The target was a DUF5672 domain-containing protein from Sordariomycetes, possibly represented here by a single domain.

Target sequence: MIETNLDPHVVPIILHFASVLAPWWTLILYTLEDNWKMPPSATFRRAVETGKLSIKFLPADTKLTNSGSVSRFLAKPWLWEQLAWAERILMFQADSILCAGAEMTVDDFVEYDLVGAPIDAHYGQGYNGGLSIRNPSLFLRITRETDFEKSGDEFEDQWFYKEAKARADKGQGVNLPEVDVAKQFAVETIDYPRPLGYHQPERWRKDQMKEIEAWCPEVRMLLGRRAL

Starting minibinder, 90 residues: SSYAEVLENIAELMALAVEFVSDDGFRKLGDIYEERAKAKLSEMPDVDEEEIELMNKYFDLLKKAENKKEFKKVAERFQKEAEELRKRKQ

Computed backbone of the complex, before any changes:
Amino acid sequence: MIETNLDPHVVPIILHFASVLAPWWTLILYTLEDNWKMPPSATFRRAVETGKLSIKFLPADTKLTNSGSVSRFLAKPWLWEQLAWAERILMFQADSILCAGAEMTVDDFVEYDLVGAPIDAHYGQGYNGGLSIRNPSLFLRITRETDFEKSGDEFEDQWFYKEAKARADKGQGVNLPEVDVAKQFAVETIDYPRPLGYHQPERWRKDQMKEIEAWCPEVRMLLGRRAL
Amino acid sequence: SSYAEVLENIAELMALAVEFVSDDGFRKLGDIYEERAKAKLSEMPDVDEEEIELMNKYFDLLKKAENKKEFKKVAERFQKEAEELRKRKQ
């Protein structure tokens, strides 16, 4: 997770991900050193002390104020250089959730180099990046071989999908799931009744929130959020 | 880690999260974390009777909470008693 200033409402979301993920997943919070304070949570402190959660600092001049600045940051090699030791990462935002009642786990999807909630063709292509599994070595190569700012793409997840898909089409061993698989991982603009996770369910699935809450009551942590 | 530590962590998570759920959503929050506590119990070989009794006591009290404020107070007491039990077993 990347949060330049950790809002108190994000703390229970981080702890929920930590509790749902298998023991071999370690969590990383990237934040600004100048903004960093240990939250008043014994569980959070203990997660940091045991190494379940690592606090890491962004470059001091990093400014993530809108989707454009976030996309430009993620499209640079720095983050992927930090993560290149990992075969797979799970990227998650504070408006995403994993459903503890799901039969599938994140580990059922780690064979893919990129997966997230599949995007309906009316909105774009590929997968939503706000809850996604990524191969950091592939993403690092993409940032070094191609230029996001020259691509004409507005969003990093659209750009990374296009570049990953191009490499898959060239037979470079890039493994991308079909929509019928990706929708089991997460739901945003394409529906699936019992997904592993959600990104922004109230924004995209407003009329289905009763059914979603019946499957994944955890989405209530996203709905009850206070603007502080 | 001990089952008392698992209960301590779940109790604090509920105490923090209940601040941010709707006034009518706190019961479902309790139900989610009860199922998680029971699932974790089935995975751990060395859970003692005191730890099981603590779990059952506090999830029963959480179901009786009439509002978010009462739920939070019960969850904070659960966290404190789980912490005390964990420390006695060090």

The site spanned three mostly helical stretches of the target: P8 to V20, S41 to R46, and P217 to M221, with neighbouring loops. The binder faced them chiefly through its first two helices and the loop between them. All structures and binding effects described here were inferred by computation, not observed in experiments. Each mutant was made from the best design so far, termed the baseline, and compared with it.

## Mutant 1: E12Q

The E12Q variant showed greatly reduced predicted binding to the target. In the binder's first helix, E12 had hydrogen-bonded to target S41 and T43 and to the backbone of A42 and T43. With glutamine, the binder could not be placed reliably. This cluster of donors probably suited a carboxylate, which accepts hydrogen bonds through both oxygens, better than a neutral amide.

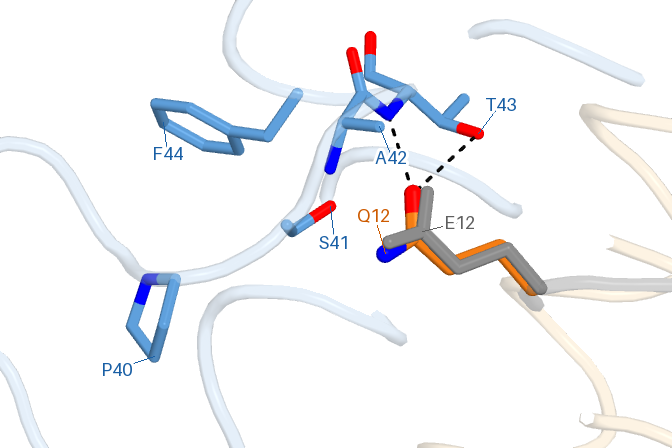
E12Q beside target P40 to F44, with the old side chain gray, the new one orange and target residues blue. These views use one predicted model apiece and draw its polar contacts as dashes; the discussion ignores those that don't recur across predictions.

## Mutant 2: Y33V

Predicted affinity after Y33V stood below that of the baseline. Y33, in the binder's second helix, had formed a hydrogen bond with target H16, whereas valine made no stable contact. Binder R36 also lost its bond to the backbone of target S19. Valine presumably lacked both the reach and the polar group needed here.

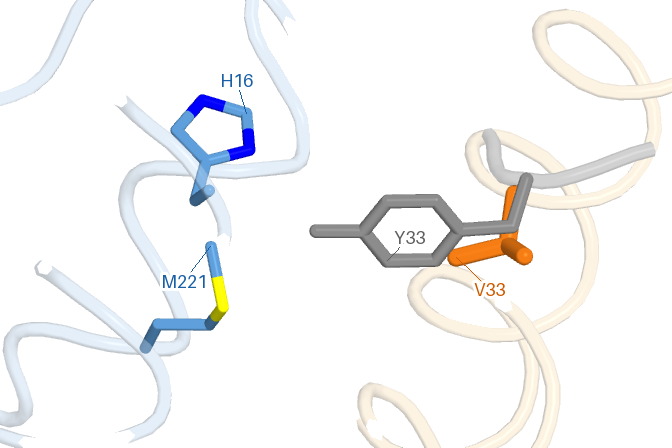
Y33V with target H16 and M221.

## Mutant 3: E19M

Binding to the target under E19M was predicted to be roughly preserved, and the substitution was not kept. Neither side chain at this first-helix position engaged the target consistently, which may explain why removing the charge mattered little.

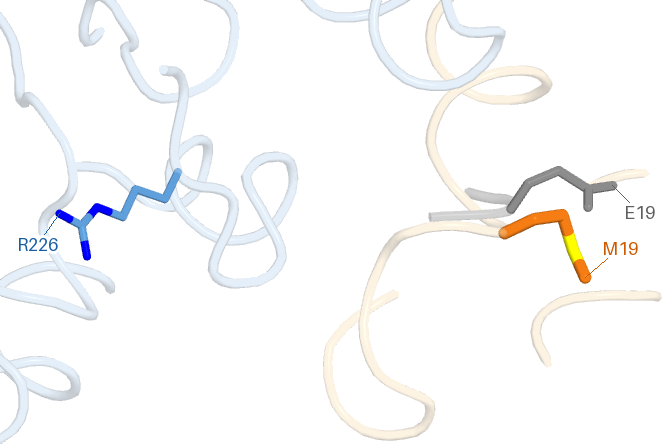
E19M with target R226.

## Mutant 4: E5Q+E19R

The E5Q+E19R variant showed much weaker computed binding. Binder E5 had formed a salt bridge with target R46; glutamine still lay against that arginine and hydrogen-bonded to it, but offered no opposite charge. Binder R19 made no lasting contact. The lost ion pair was a plausible cause, although an effect of the charge reversal at position 19 could not be excluded.

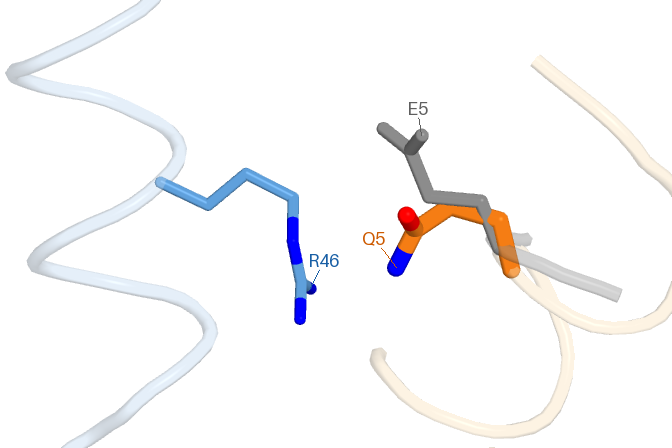
E5Q with target R46.

## Mutant 5: N9T

Modelled affinity after N9T fell below that of the baseline. From the first helix, binder N9 had hydrogen-bonded to both T43 and R46 of the target. Threonine remained against T43 but made neither bond, suggesting that its short, branched side chain could not bridge the two partners.

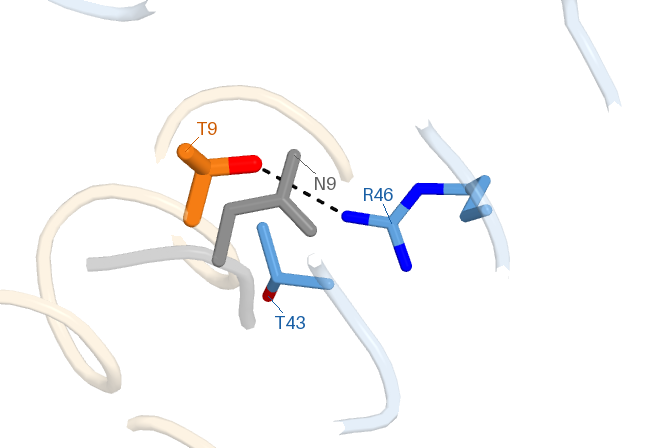
N9T with target T43 and R46.

## Mutant 6: F20Y+R36Q

Predicted binding under F20Y+R36Q was improved, and this mutant became the baseline. At the end of the first helix, binder F20 had rested on target P8, H9 and P12; tyrosine kept the latter two and reached L223 in place of P8. In the second helix, binder R36 had lain against target S19 and V20 and bonded to the S19 backbone. Glutamine instead bonded to the serine's side chain and contacted target A100. Either the shifted aromatic packing or the new polar pairing could have produced the gain.

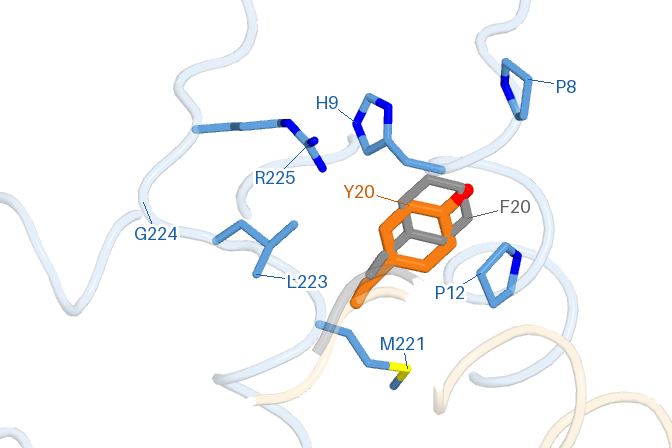
F20Y with target P8, H9, P12, M221 and L223 to R225.

## Mutant 7: R86A

The R86A variant showed reduced predicted binding. R86, in the binder's fourth helix, had sat close to the similarly charged target R46. Alanine made no persistent contact, and binder E5 regained a salt bridge to R46 that the new baseline lacked. Both changes appeared favourable, so the contacts did not explain the decline.

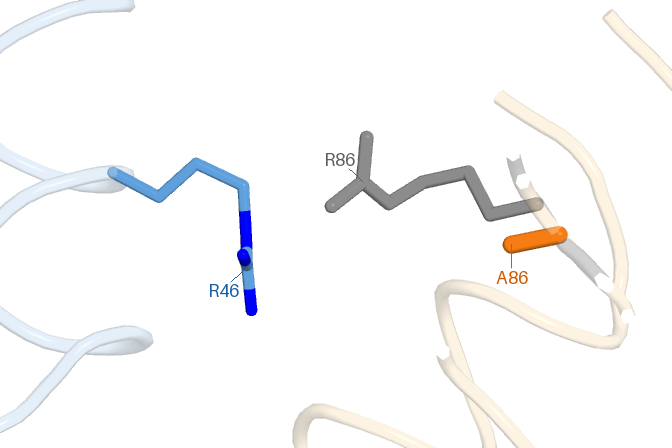
R86A with target R46.

## Mutant 8: Q36K

Computed affinity after Q36K stood far below that of the baseline. Binder Q36 had bonded to the side chain of target S19 and touched A100. Lysine lost both interactions, lying against S19 and bonding to its backbone much as the original arginine had. A neutral amide appeared to fit here better than a long, positively charged side chain.

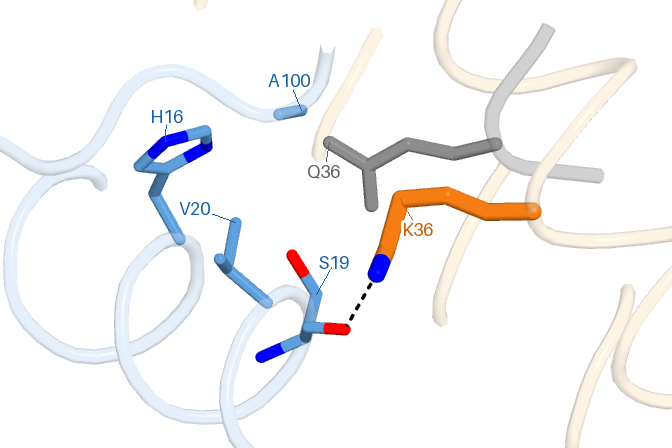
Q36K with target H16, S19, V20 and A100.

## Mutant 9: L16K

Binding under L16K was predicted to be impaired. Binder L16, in the first helix, had only grazed target V11, P12, L15 and S41. Lysine contacted S41 and hydrogen-bonded to the backbone of target P40. The cost of placing a polar group in these largely nonpolar surroundings may have outweighed the added bond.

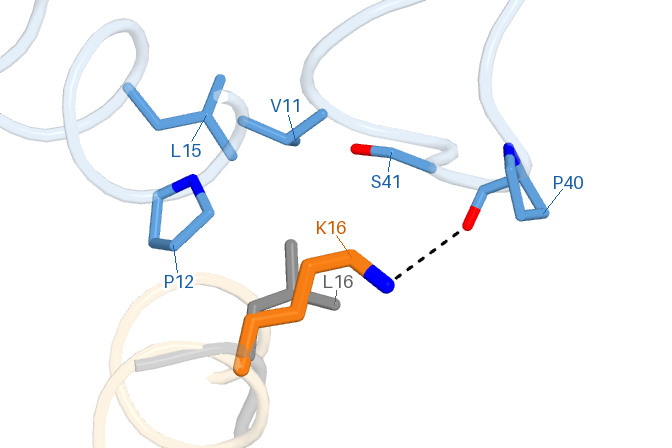
L16K with target V11, P12, L15, P40 and S41.

## Mutant 10: Q36Y

The Q36Y variant showed sharply reduced modelled binding. Like lysine, tyrosine lay against target S19 and bonded to its backbone, giving up glutamine's side-chain bond and its contact with target A100. Because tyrosine is neutral, charge alone could not account for both results; excess length or altered hydrogen-bond geometry seemed likelier.

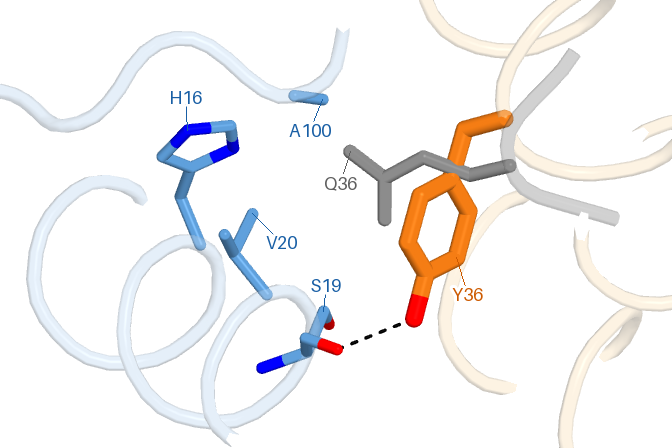
Q36Y with target H16, S19, V20 and A100.

## Mutant 11: S22T+K28E

Predicted affinity after S22T+K28E stood about level with that of the baseline, which was retained. In the binder's loop, S22 had hydrogen-bonded to target R220, whereas threonine merely brushed R220 and L223. In the second helix, K28E exchanged contact with target P217 for packing and a salt bridge with R220. Gain and loss may have cancelled, or both may have been minor.

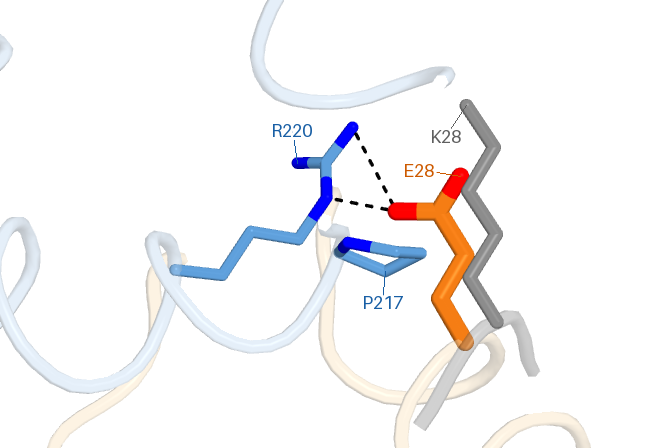
K28E with target P217 and R220.

## Mutant 12: A17R+Q36S

Computed binding under A17R+Q36S was severely impaired, and no reliable arrangement of the complex emerged. Binder A17, in the first helix, had fitted against target M221, where a large, charged arginine may have found no room. Serine may also have been too short to replace binder Q36 at target S19. The two effects could not be separated.

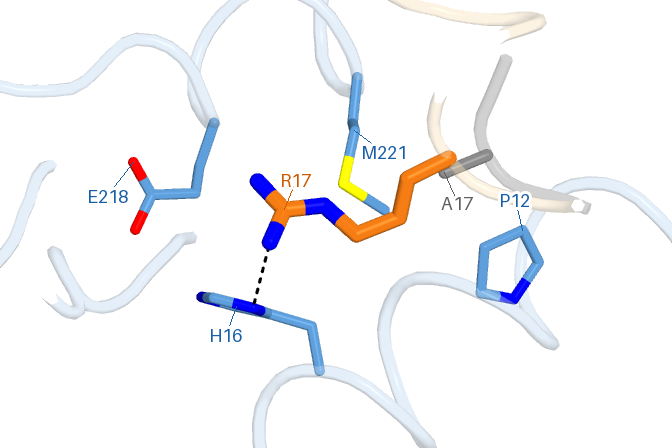
A17R with target P12, H16, E218 and M221.

## Mutant 13: L16Q+V21W

The L16Q+V21W variant showed weaker predicted binding. Glutamine replaced leucine's glancing contacts with packing against target P12 and a bond to the P40 backbone. In the binder's loop, tryptophan kept valine's contact with target R220 and added M221, while binder A17 lost its own contact with M221. Binder E5 regained its salt bridge to target R46. Polarity at position 16, as with L16K, or crowding by tryptophan could have offset the new interactions.

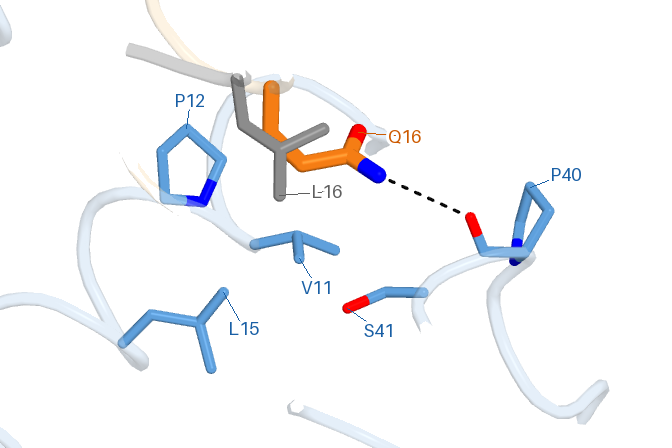
L16Q with target V11, P12, L15, P40 and S41.

## Mutant 14: I32K

Expected affinity after I32K lay below that of the baseline. Binder I32, in the second helix, had rested against target P217 and E218. Lysine retained only P217 and formed no salt bridge with E218, while binder K28 came near the positive charge of target R220. Poorer packing and added repulsion were both plausible contributors.

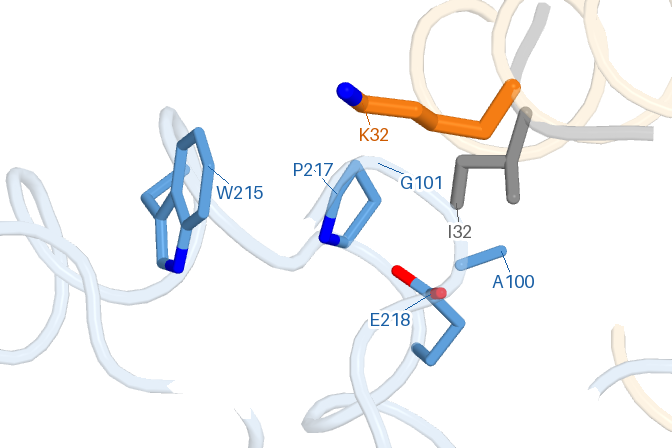
I32K with target A100, G101, W215, P217 and E218.

## Mutant 15: Y33L

Predicted binding under Y33L was strongly impaired. In the baseline, binder Y33 both lay against target H16 and hydrogen-bonded to it; leucine held no consistent contact. Together with Y33V, this suggested that hydrophobicity alone could not replace the reach of the ring and its hydroxyl.

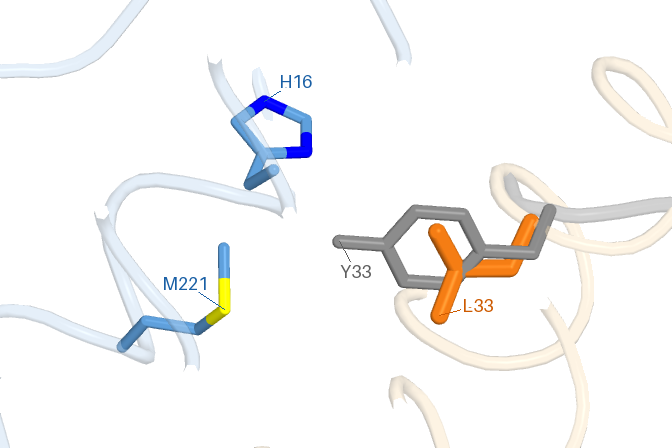
Y33L with target H16 and M221.

## Mutant 16: S22P

The S22P variant showed improved predicted binding and became the baseline. Proline gave up serine's hydrogen bond to target R220 but settled against R220 and L223, and binder K28 also gained packing with R220. Threonine had only skimmed these residues. The proline ring may have fitted them more closely while restricting the binder's loop to a suitable shape.

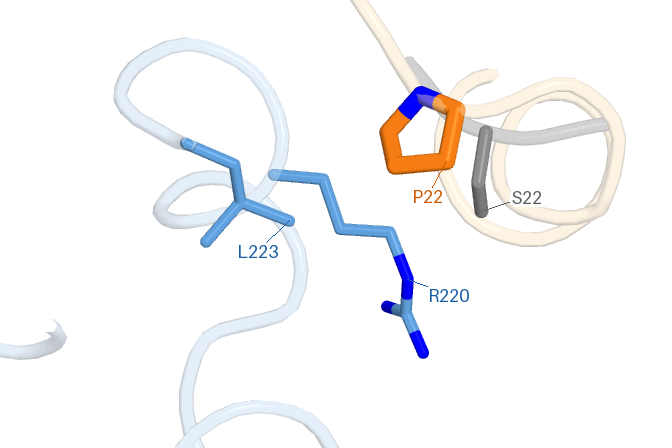
S22P with target R220 and L223.

## Mutant 17: N9Q+K40Y

Modelled affinity after N9Q+K40Y stood far below that of the baseline. Glutamine stayed against target T43 but lost asparagine's hydrogen bonds to T43 and R46. In the second helix, binder K40 had scarcely reached target S19, whereas tyrosine bonded to its backbone. Binder K28 also lost contact with target P217. The resemblance to N9T implicated position 9, although K40Y could have contributed.

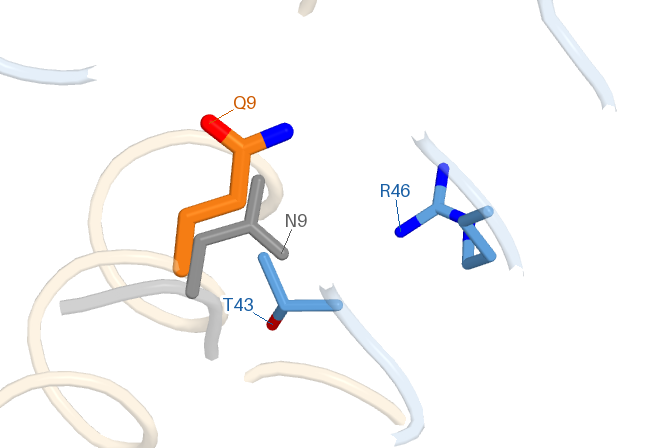
N9Q with target T43 and R46.

## Mutant 18: I32V

Binding under I32V was predicted to be improved, and the substitution was kept. Unlike lysine, valine preserved isoleucine's contacts with both target P217 and E218. Binder K40 gained a hydrogen bond to the backbone of target S19, while binder Q36 lost contact with target A100. The smaller nonpolar side chain may have let the second helix settle more favourably.

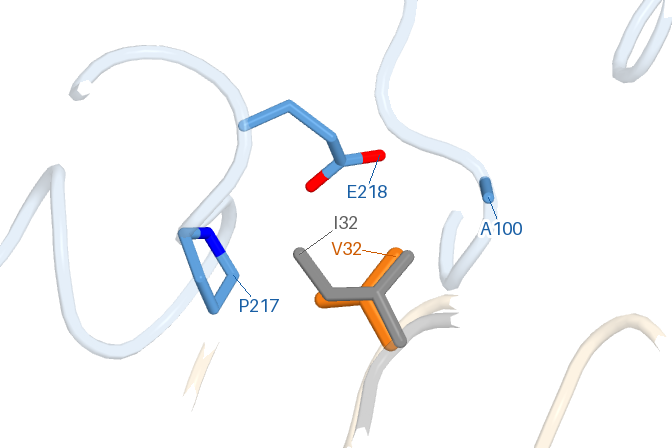
I32V with target A100, P217 and E218.

## Final design and target preferences

The best design carried F20Y+S22P+I32V+R36Q. Its interface was modelled with confidence, and its predicted binding was far better than that of the starting design.

Final sequence: SSYAEVLENIAELMALAVEYVPDDGFRKLGDVYEEQAKAKLSEMPDVDEEEIELMNKYFDLLKKAENKKEFKKVAERFQKEAEELRKRKQ

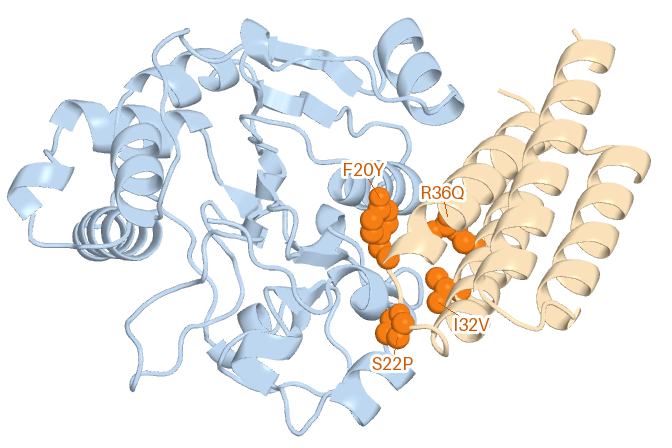
The final complex, with the target pale blue, the binder pale orange and side chains differing from the start as orange spheres.

The predictions favoured a precise polar match between the binder's first helix and target S41 to R46. Binder E12 supplied a carboxylate for the hydroxyl and backbone groups, N9 an amide of suitable length, and E5 and E8 negative charges for target R46. Further along, binder L13, L16, A17 and Y20 formed a largely nonpolar face over target P12, M221 and their neighbours. The roles of binder E8 and L13 were inferred from contacts alone.

In the binder's loop and second helix, the predictions favoured proline at 22 against target R220 and L223, a compact nonpolar residue at 32 against P217 and E218, tyrosine at 33 for H16, and glutamine at 36 for S19. They disfavoured neutralising binder E12, changing the length of N9, making position 33 aliphatic, and placing lysine at 16, 32 or 36 or tyrosine at 36. Paired substitutions also cautioned, less directly, against neutralising E5 or adding bulk at 17 or 21. Binder R86 was better retained than replaced by alanine, despite its apparent repulsion. Overall, the predictions favoured keeping the existing polar anchors and refining the fit around them with modest changes in shape.